# Substitutions in an antibody Fv against a bacterial pre-16S rRNA nuclease

The target was a putative pre-16S rRNA nuclease from bacteria, or possibly one domain of it. The modelled site centred on a strand, Thr24 to Gly27, and the preceding loop, which carries Pro20, Leu21 and Phe23. Helical residues completed it: Glu49 and Tyr50, Glu107 and Ala108, and a stretch from Ile118 to Asp133.

Binding was never measured, and all structures and outcomes here came from computational prediction.

Target sequence: MRILGLDLGSKTIGVAVSDPLGFTAQGLTTVRRTNKEKDIAEIKKFCDEYDAKVIVIGLPKNMNGTIGPSGEIAMAFGKVIEEELNVEVKFWDERLTTVAAHKAMLEADLSRNKRKKIVDKVASTYILQGYLDMISRK

Starting Fv: VH: EVQLVESGGGLVQPGGSLRLSCAASGFTLILYNIHWVRQAPGKGLEWVASINLLFRKIYYADSVKGRFTISADTSKNTAYLQMNSLRAEDTAVYYCARKDIMDPDKGADYWGQGTLVTVSS VL: DIQMTQSPSSLSASVGDRVTITCRASQSFGYYLAWYQQKPGKAPKLLIYSATTLQSGVPSRFSGSRSGTDFTLTISSLQPEDFATYYCQQDGGILWTFGQGTKVEIK

Co-folded model of the target and the binder:
Amino acid sequence: MRILGLDLGSKTIGVAVSDPLGFTAQGLTTVRRTNKEKDIAEIKKFCDEYDAKVIVIGLPKNMNGTIGPSGEIAMAFGKVIEEELNVEVKFWDERLTTVAAHKAMLEADLSRNKRKKIVDKVASTYILQGYLDMISRK
Amino acid sequence: EVQLVESGGGLVQPGGSLRLSCAASGFTLILYNIHWVRQAPGKGLEWVASINLLFRKIYYADSVKGRFTISADTSKNTAYLQMNSLRAEDTAVYYCARKDIMDPDKGADYWGQGTLVTVSS
Amino acid sequence: DIQMTQSPSSLSASVGDRVTITCRASQSFGYYLAWYQQKPGKAPKLLIYSATTLQSGVPSRFSGSRSGTDFTLTISSLQPEDFATYYCQQDGGILWTFGQGTKVEIK
């Protein structure tokens, strides 16, 4: 059983998966968003492929810790995923993950076009890794 | 264009130390796992250690834990294996290999040619 | 800890033979299994990844299959350059596990 990580953007969804032993997060893909039904269907494909019963979704918060409109959209999307796919959804605070993902892209010395194509995938790996690290302490 | 080159092997007495290098060119280390794999003369492949720089995760095989230290210097695009308290059973060719953490379905497509470590009195 | 048990440890075959090598995992880990070919003095060469996907540049006589925790490498018609040692490997995460190898020798 594997765990998926999602970075929900307005136009894209970054997808990551835990390794088979649950130690590290790995980037899978970036899904181009179209509509709710097709977005859910794409996520279901990964759940079926990896036998995933847990999905971790990045939760955008204001820097003061409050939930803004983007966070409410993420929670609503997570509720739909949980009900439609019969999986457990966990939320992970993503206030600093986008900055970390951007810094990693610059260190990797990728072209601007390549950076745009994988930044959501890298951000989703940071979201999932945060969750994996938290559960490994227990 | 992608290359991994190991260096630093040699003859050393039991209890001695060596530092192996795995110099990468044609890619940068940050989005890859780097794995050290060894092969004793006439024997199979044995995983030794791995490093993921993106999340600072490091893992060792039980046979080397406490004696070997894997590290990397991103400014030199090079991974290292510091081997201390060497034993005769550490005699092997040491390979480094990469695995793309942003494409987990792909295998480890690039390996270095290996560097020989001989631990003998 | 995932262990990979590879069989046979060696086999003898003639050019043109169909050769089958199996690898069994001690527990389920999905399909992240690779097959390598290694010739003396050389680094391992990736043949198959994700249990069944042929690496670019590898001849189509090589194929991989999976049934649960059992994995198989098949060489449909052995060629002179295929005499080598073959390894299976679990490569899905940061910890790697290799089978002990199968030496394919000329009969």

Antibody residues are marked HC (heavy chain) or LC (light chain), and unmarked residues belong to the target. Numbering runs sequentially along each chain. Each mutant was built on the best design so far and compared with it.

## CDR-H3 and the light-chain loops

HC Met102 to Leu altered a CDR-H3 residue that lay against Gly27, Lys121, Val122 and Thr125, with its backbone hydrogen-bonded to Lys121. The substitution was predicted to be severely damaging and was dropped. The mutant could not be placed on the target with confidence. Methionine's flexible, unbranched chain may fit between strand and helix in a way that forked leucine cannot.

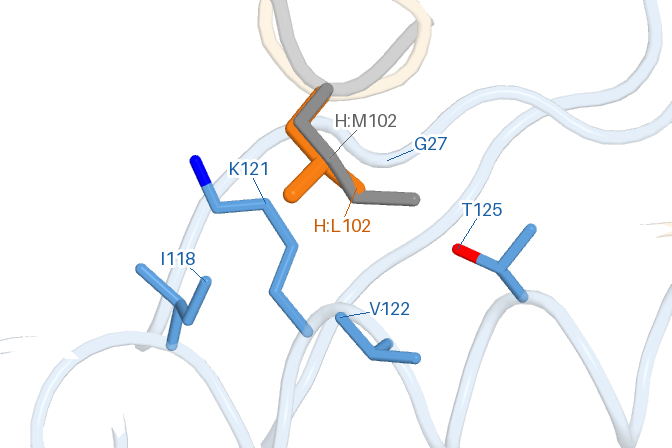
HC Met102 to Leu near Gly27, Lys121, Val122 and Thr125, with the old side chain gray, the new one orange and target residues blue. Dashes in these pictures mark polar contacts in a single prediction; some don't hold up in repeat predictions, and the text doesn't count them.

LC Gly92 to Asp added a side chain in CDR-L3, where the glycine backbone hydrogen-bonded to Gln26. Computed binding went down sharply, so glycine stayed. No reliable binding geometry emerged. A backbone this close to the target may leave little room for a charged group, or the loop may need a conformation that glycine adopts more easily.

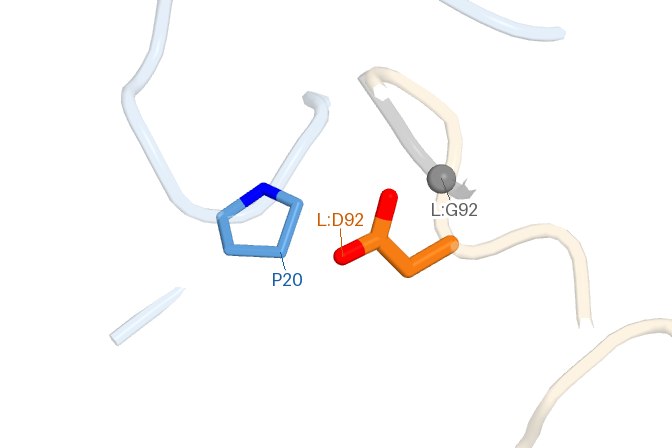
LC Gly92 to Asp, shown with Pro20.

LC Tyr31 to His changed a CDR-L1 residue that rested on Glu49 and hydrogen-bonded to it. This mutant outperformed the starting design in silico and became the best design so far. Histidine only grazed Glu49 and Tyr50. Elsewhere LC Phe29 reached Pro20, while HC Thr74 lost its packing with Glu107 and LC Tyr32 left Arg2. The smaller ring may have let the loop settle differently, though the contacts gave no clear explanation.

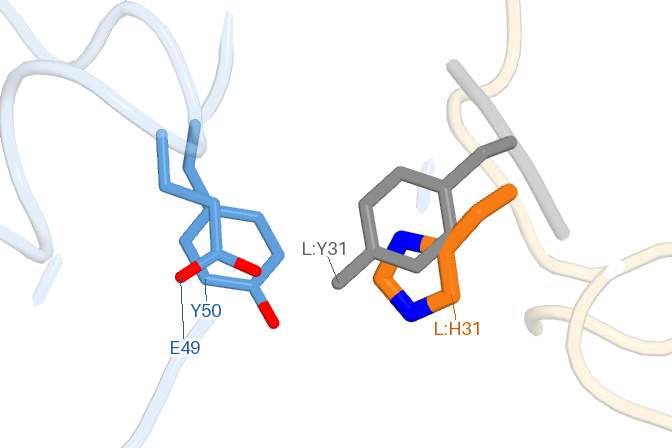
LC Tyr31 to His beside Glu49 and Tyr50.

## Around Phe23 and the adjoining strand

LC Ile94 to Leu rearranged the branching of a CDR-L3 side chain that touched Phe23 and Thr24. The predicted effect was strongly negative, and isoleucine was kept. Leucine held on to Thr24 but lost Phe23, and added contacts from LC Tyr32 to Arg2 and LC Leu95 to Leu21 did not compensate. Since the isomers are similarly hydrophobic, shape probably mattered.

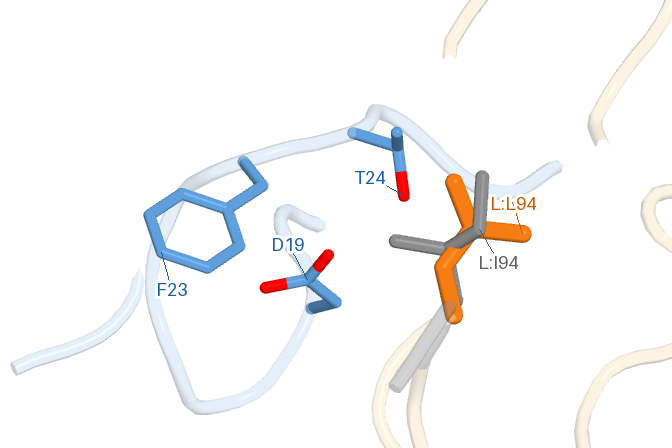
LC Ile94 to Leu near Asp19, Phe23 and Thr24.

The next mutant combined HC Tyr59 to Arg in CDR-H2 with LC Leu95 to Val in CDR-L3, both at positions touching Phe23. The pair was predicted to be advantageous, and both substitutions were carried forward. HC Arg59 still lay against Phe23, and LC Val95 met both Leu21 and Phe23. Arginine can lie along an aromatic ring and compact valine may suit this nonpolar loop, but this mutant alone could not apportion the credit.

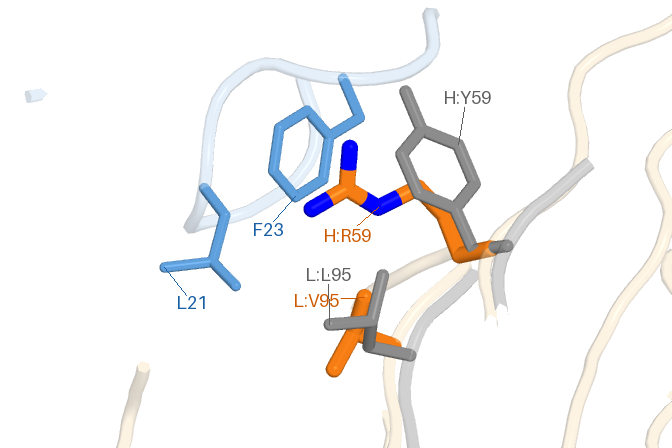
HC Tyr59 to Arg and LC Leu95 to Val around Leu21 and Phe23.

HC Ile101 to Tyr changed a CDR-H3 residue whose backbone hydrogen-bonded to the backbone of Gly27. It underperformed in silico and was set aside. The hydrogen bond survived, so the contacts did not explain the loss. Isoleucine may better support an extended backbone beside the target strand.

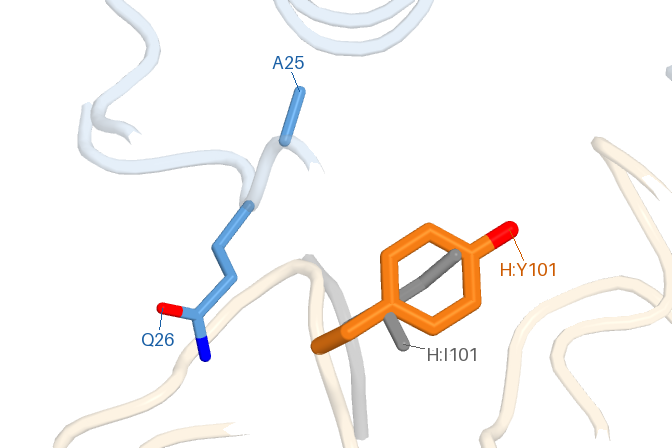
HC Ile101 to Tyr beside Ala25 and Gln26.

## CDR-H2 and the helix around Thr125

HC Phe55 to His replaced a ring that sat against Thr125, Tyr126 and Gln129. Computed binding went up, making this the best design so far. Histidine preserved those contacts and added a hydrogen bond to Thr125, while HC Lys57 came to touch Gln129. A ring with polar nitrogens plausibly suits a helix face that offers hydroxyl and amide groups.

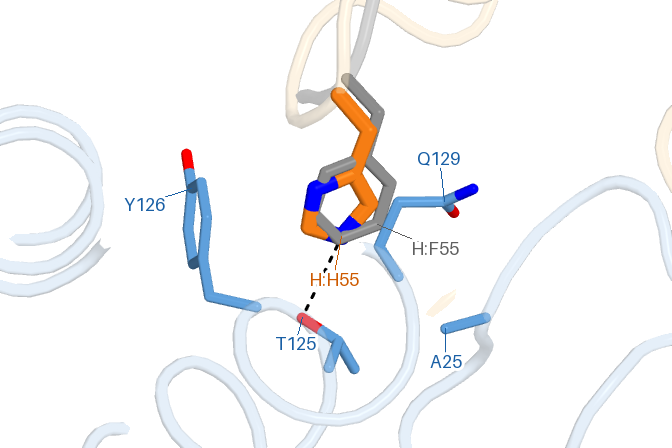
HC Phe55 to His among Thr125, Tyr126 and Gln129.

## CDR-L3 at Phe23 and Thr24

LC Ile94 to Asn put an amide in place of the hydrocarbon touching Phe23 and Thr24. The mutant underperformed by a wide margin in silico and was discarded. Asparagine still reached Phe23 and hydrogen-bonded to Thr24, but HC Lys57 lost its contact with Thr24. Merely touching Phe23 was apparently not enough, and the position seemed to favor nonpolar character as well as shape.

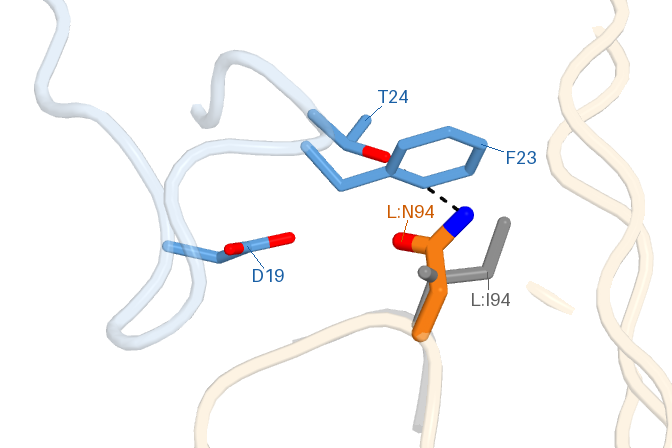
LC Ile94 to Asn near Asp19, Phe23 and Thr24.

LC Ile94 to His placed a ring at the same Phe23 and Thr24 contact. It was predicted to be damaging, though less severely, and isoleucine again remained. Histidine touched only Thr24, and LC Ile2 and LC Phe29 came away from Leu21 and Pro20. HC Pro104 gained Leu28, while HC Asp105 approached the like-charged Glu49. A poor local fit may have shifted the Fv on the target.

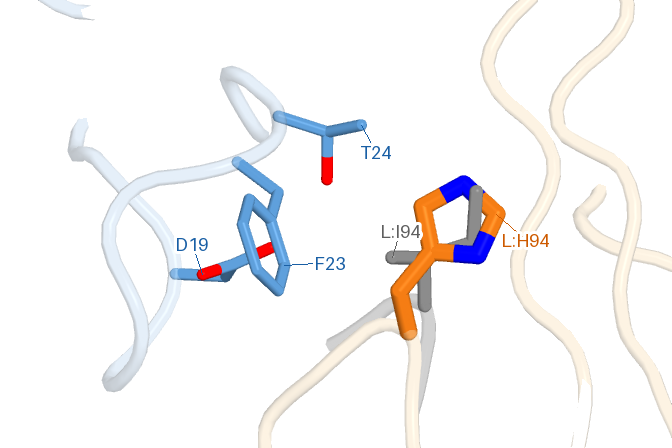
LC Ile94 to His, shown with Asp19, Phe23 and Thr24.

## The heavy-chain loops

HC Lys106 to Arg changed a CDR-H3 residue that had no persistent contact with the target. The substitution was predicted to be tolerated, without benefit, and lysine was retained. Arginine also stayed clear of the target, so the conserved charge probably left the interface much as it was.

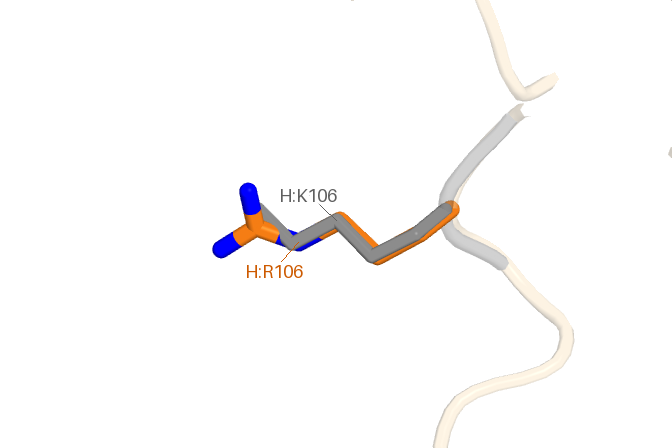
HC Lys106 to Arg, with no target residue near enough to be drawn.

HC Arg59 to Tyr restored the starting residue at a position lying against Phe23. Computed binding was essentially unchanged, and arginine stayed. Tyrosine also met Phe23, although HC Lys57 no longer touched Gln129. This suggested that LC Val95 had supplied the earlier joint gain, with the caveat that HC His55 had been added since.

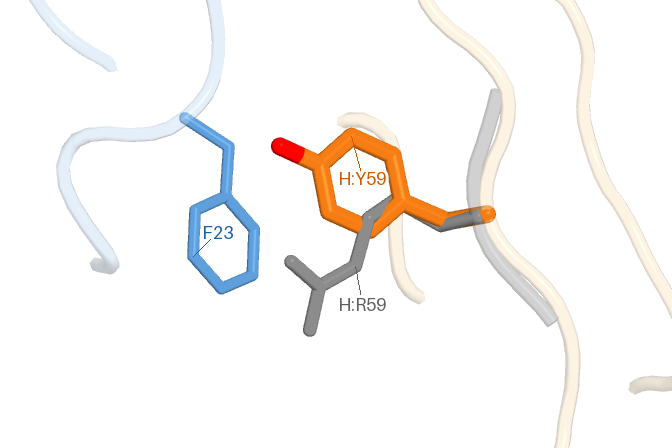
HC Arg59 to Tyr against Phe23.

HC Lys57 to Thr shortened a CDR-H2 residue that touched Thr24 and Gln129 and formed a salt bridge with Asp133. The predicted effect was negative, so lysine was kept. Threonine contacted only Thr24, and HC Met102 lost Thr125. A short, neutral side chain could neither reach Asp133 nor complement its charge, which likely accounted for the decline.

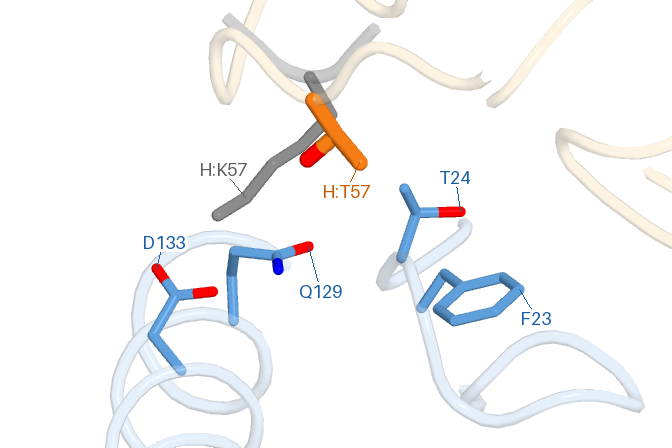
HC Lys57 to Thr near Phe23, Thr24, Gln129 and Asp133.

HC Ile30 to Pro in CDR-H1 was paired with HC Leu54 to Gly in CDR-H2. The isoleucine had rested on Glu107 and Ala108, and the leucine on Val122 and Tyr126, with a backbone hydrogen bond to Tyr126. Computed binding fell steeply, and neither substitution was adopted. Proline made no lasting contact, and glycine retained only the hydrogen bond. Lost nonpolar packing and altered loop flexibility were plausible causes, but the two substitutions could not be judged separately.

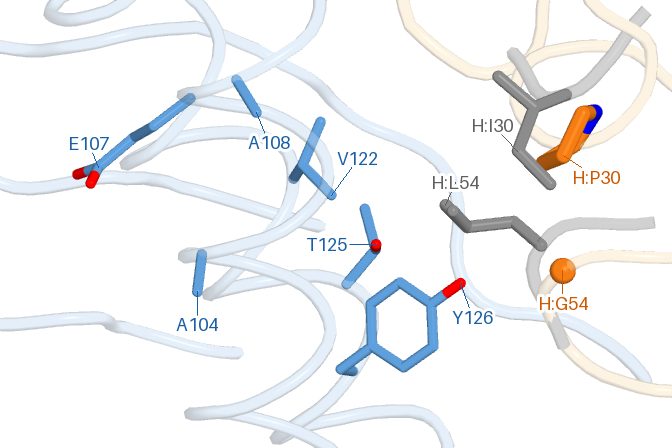
HC Ile30 to Pro and HC Leu54 to Gly near Glu107, Ala108, Val122 and Tyr126.

## CDR-L3 and CDR-H3 along the strand

LC Ile94 to Gly removed the side chain that met Phe23 and Thr24. It was predicted to be highly damaging and was not kept. Glycine had no stable contact, the LC Gly92 hydrogen bond to Gln26 disappeared, and HC Lys57 lost Thr24. HC Met102 traded Thr125 for Gly27, HC Pro104 reached Leu28, and HC Asp105 neared Glu49. Isoleucine therefore seemed to help seat the surrounding loops too.

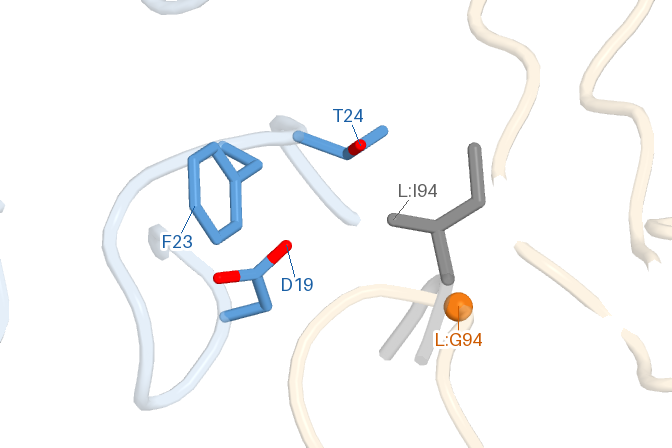
LC Ile94 to Gly near Asp19, Phe23 and Thr24.

HC Pro104 to Trp enlarged a CDR-H3 residue that leaned on Gln26. The mutant underperformed in silico, leaving proline in place. Tryptophan touched Arg2, Val17 and Gln26 and hydrogen-bonded to Gln26, so lost contacts did not explain the result. Its bulk, or the loss of proline's rigidity, may have outweighed the additions.

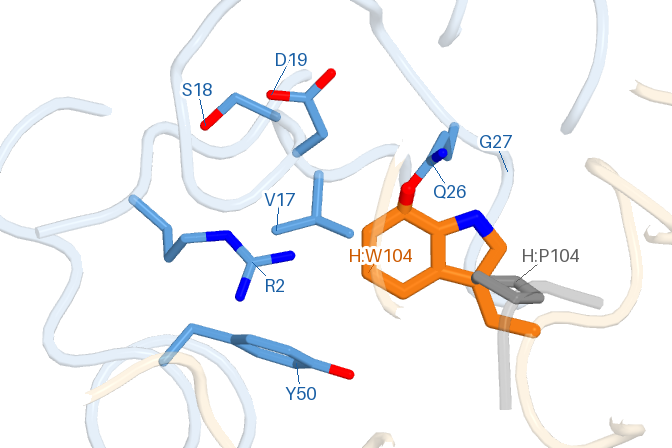
HC Pro104 to Trp near Arg2, Val17, Gln26 and Tyr50.

## CDR-H2 at Phe23

HC Arg59 to Leu removed the charge from a side chain touching Phe23. The predicted effect was neutral, and arginine was retained. Leucine maintained the Phe23 contact, while HC Met102 lost Thr125. With tyrosine, arginine and leucine faring alike, some surface against the ring appeared to be sufficient.

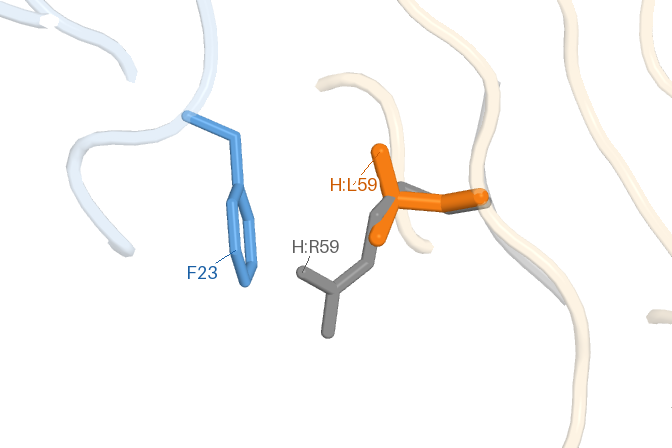
HC Arg59 to Leu against Phe23.

## The resulting Fv

The best design overall carried HC Phe55 to His, HC Tyr59 to Arg, LC Tyr31 to His and LC Leu95 to Val. It far outperformed the starting design in silico, and its interface was predicted with confidence.

Final Fv: VH: EVQLVESGGGLVQPGGSLRLSCAASGFTLILYNIHWVRQAPGKGLEWVASINLLHRKIRYADSVKGRFTISADTSKNTAYLQMNSLRAEDTAVYYCARKDIMDPDKGADYWGQGTLVTVSS VL: DIQMTQSPSSLSASVGDRVTITCRASQSFGHYLAWYQQKPGKAPKLLIYSATTLQSGVPSRFSGSRSGTDFTLTISSLQPEDFATYYCQQDGGIVWTFGQGTKVEIK

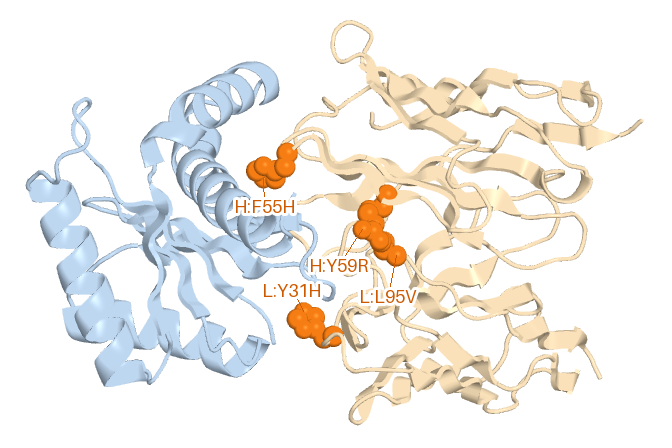
The final complex, with the target pale blue, the Fv pale orange and the side chains that differ from the start as orange spheres.

## What the target asks of a binder

Along the strand and its preceding loop, the predictions favored a close fit: branched, nonpolar LC Ile94 against Phe23 and Thr24, LC Gly92 bonding through its backbone to Gln26, HC Ile101 pairing with Gly27, and compact HC Pro104. Small side chains appeared to suit the nearby light-chain positions, with LC His31 by Tyr50 and probably LC Val95 by Leu21. HC positions 59 and 106 accepted the alternatives tried.

On the helix from Ile118 to Asp133, the predictions favored flexible HC Met102, a hydrogen-bonding ring at HC His55, and a long, positive side chain at HC Lys57 for Asp133. HC Leu54 on Val122 and Tyr126 and HC Ile30 on Glu107 and Ala108 also seemed worth preserving, although they were tested only together.

The predictions argued against bulky aromatics at HC positions 101 and 104, aspartate at LC position 92, and every replacement tried for LC Ile94. Even leucine was a poor stand-in for LC Ile94 or HC Met102, and an extra hydrogen bond did not by itself guarantee better computed binding.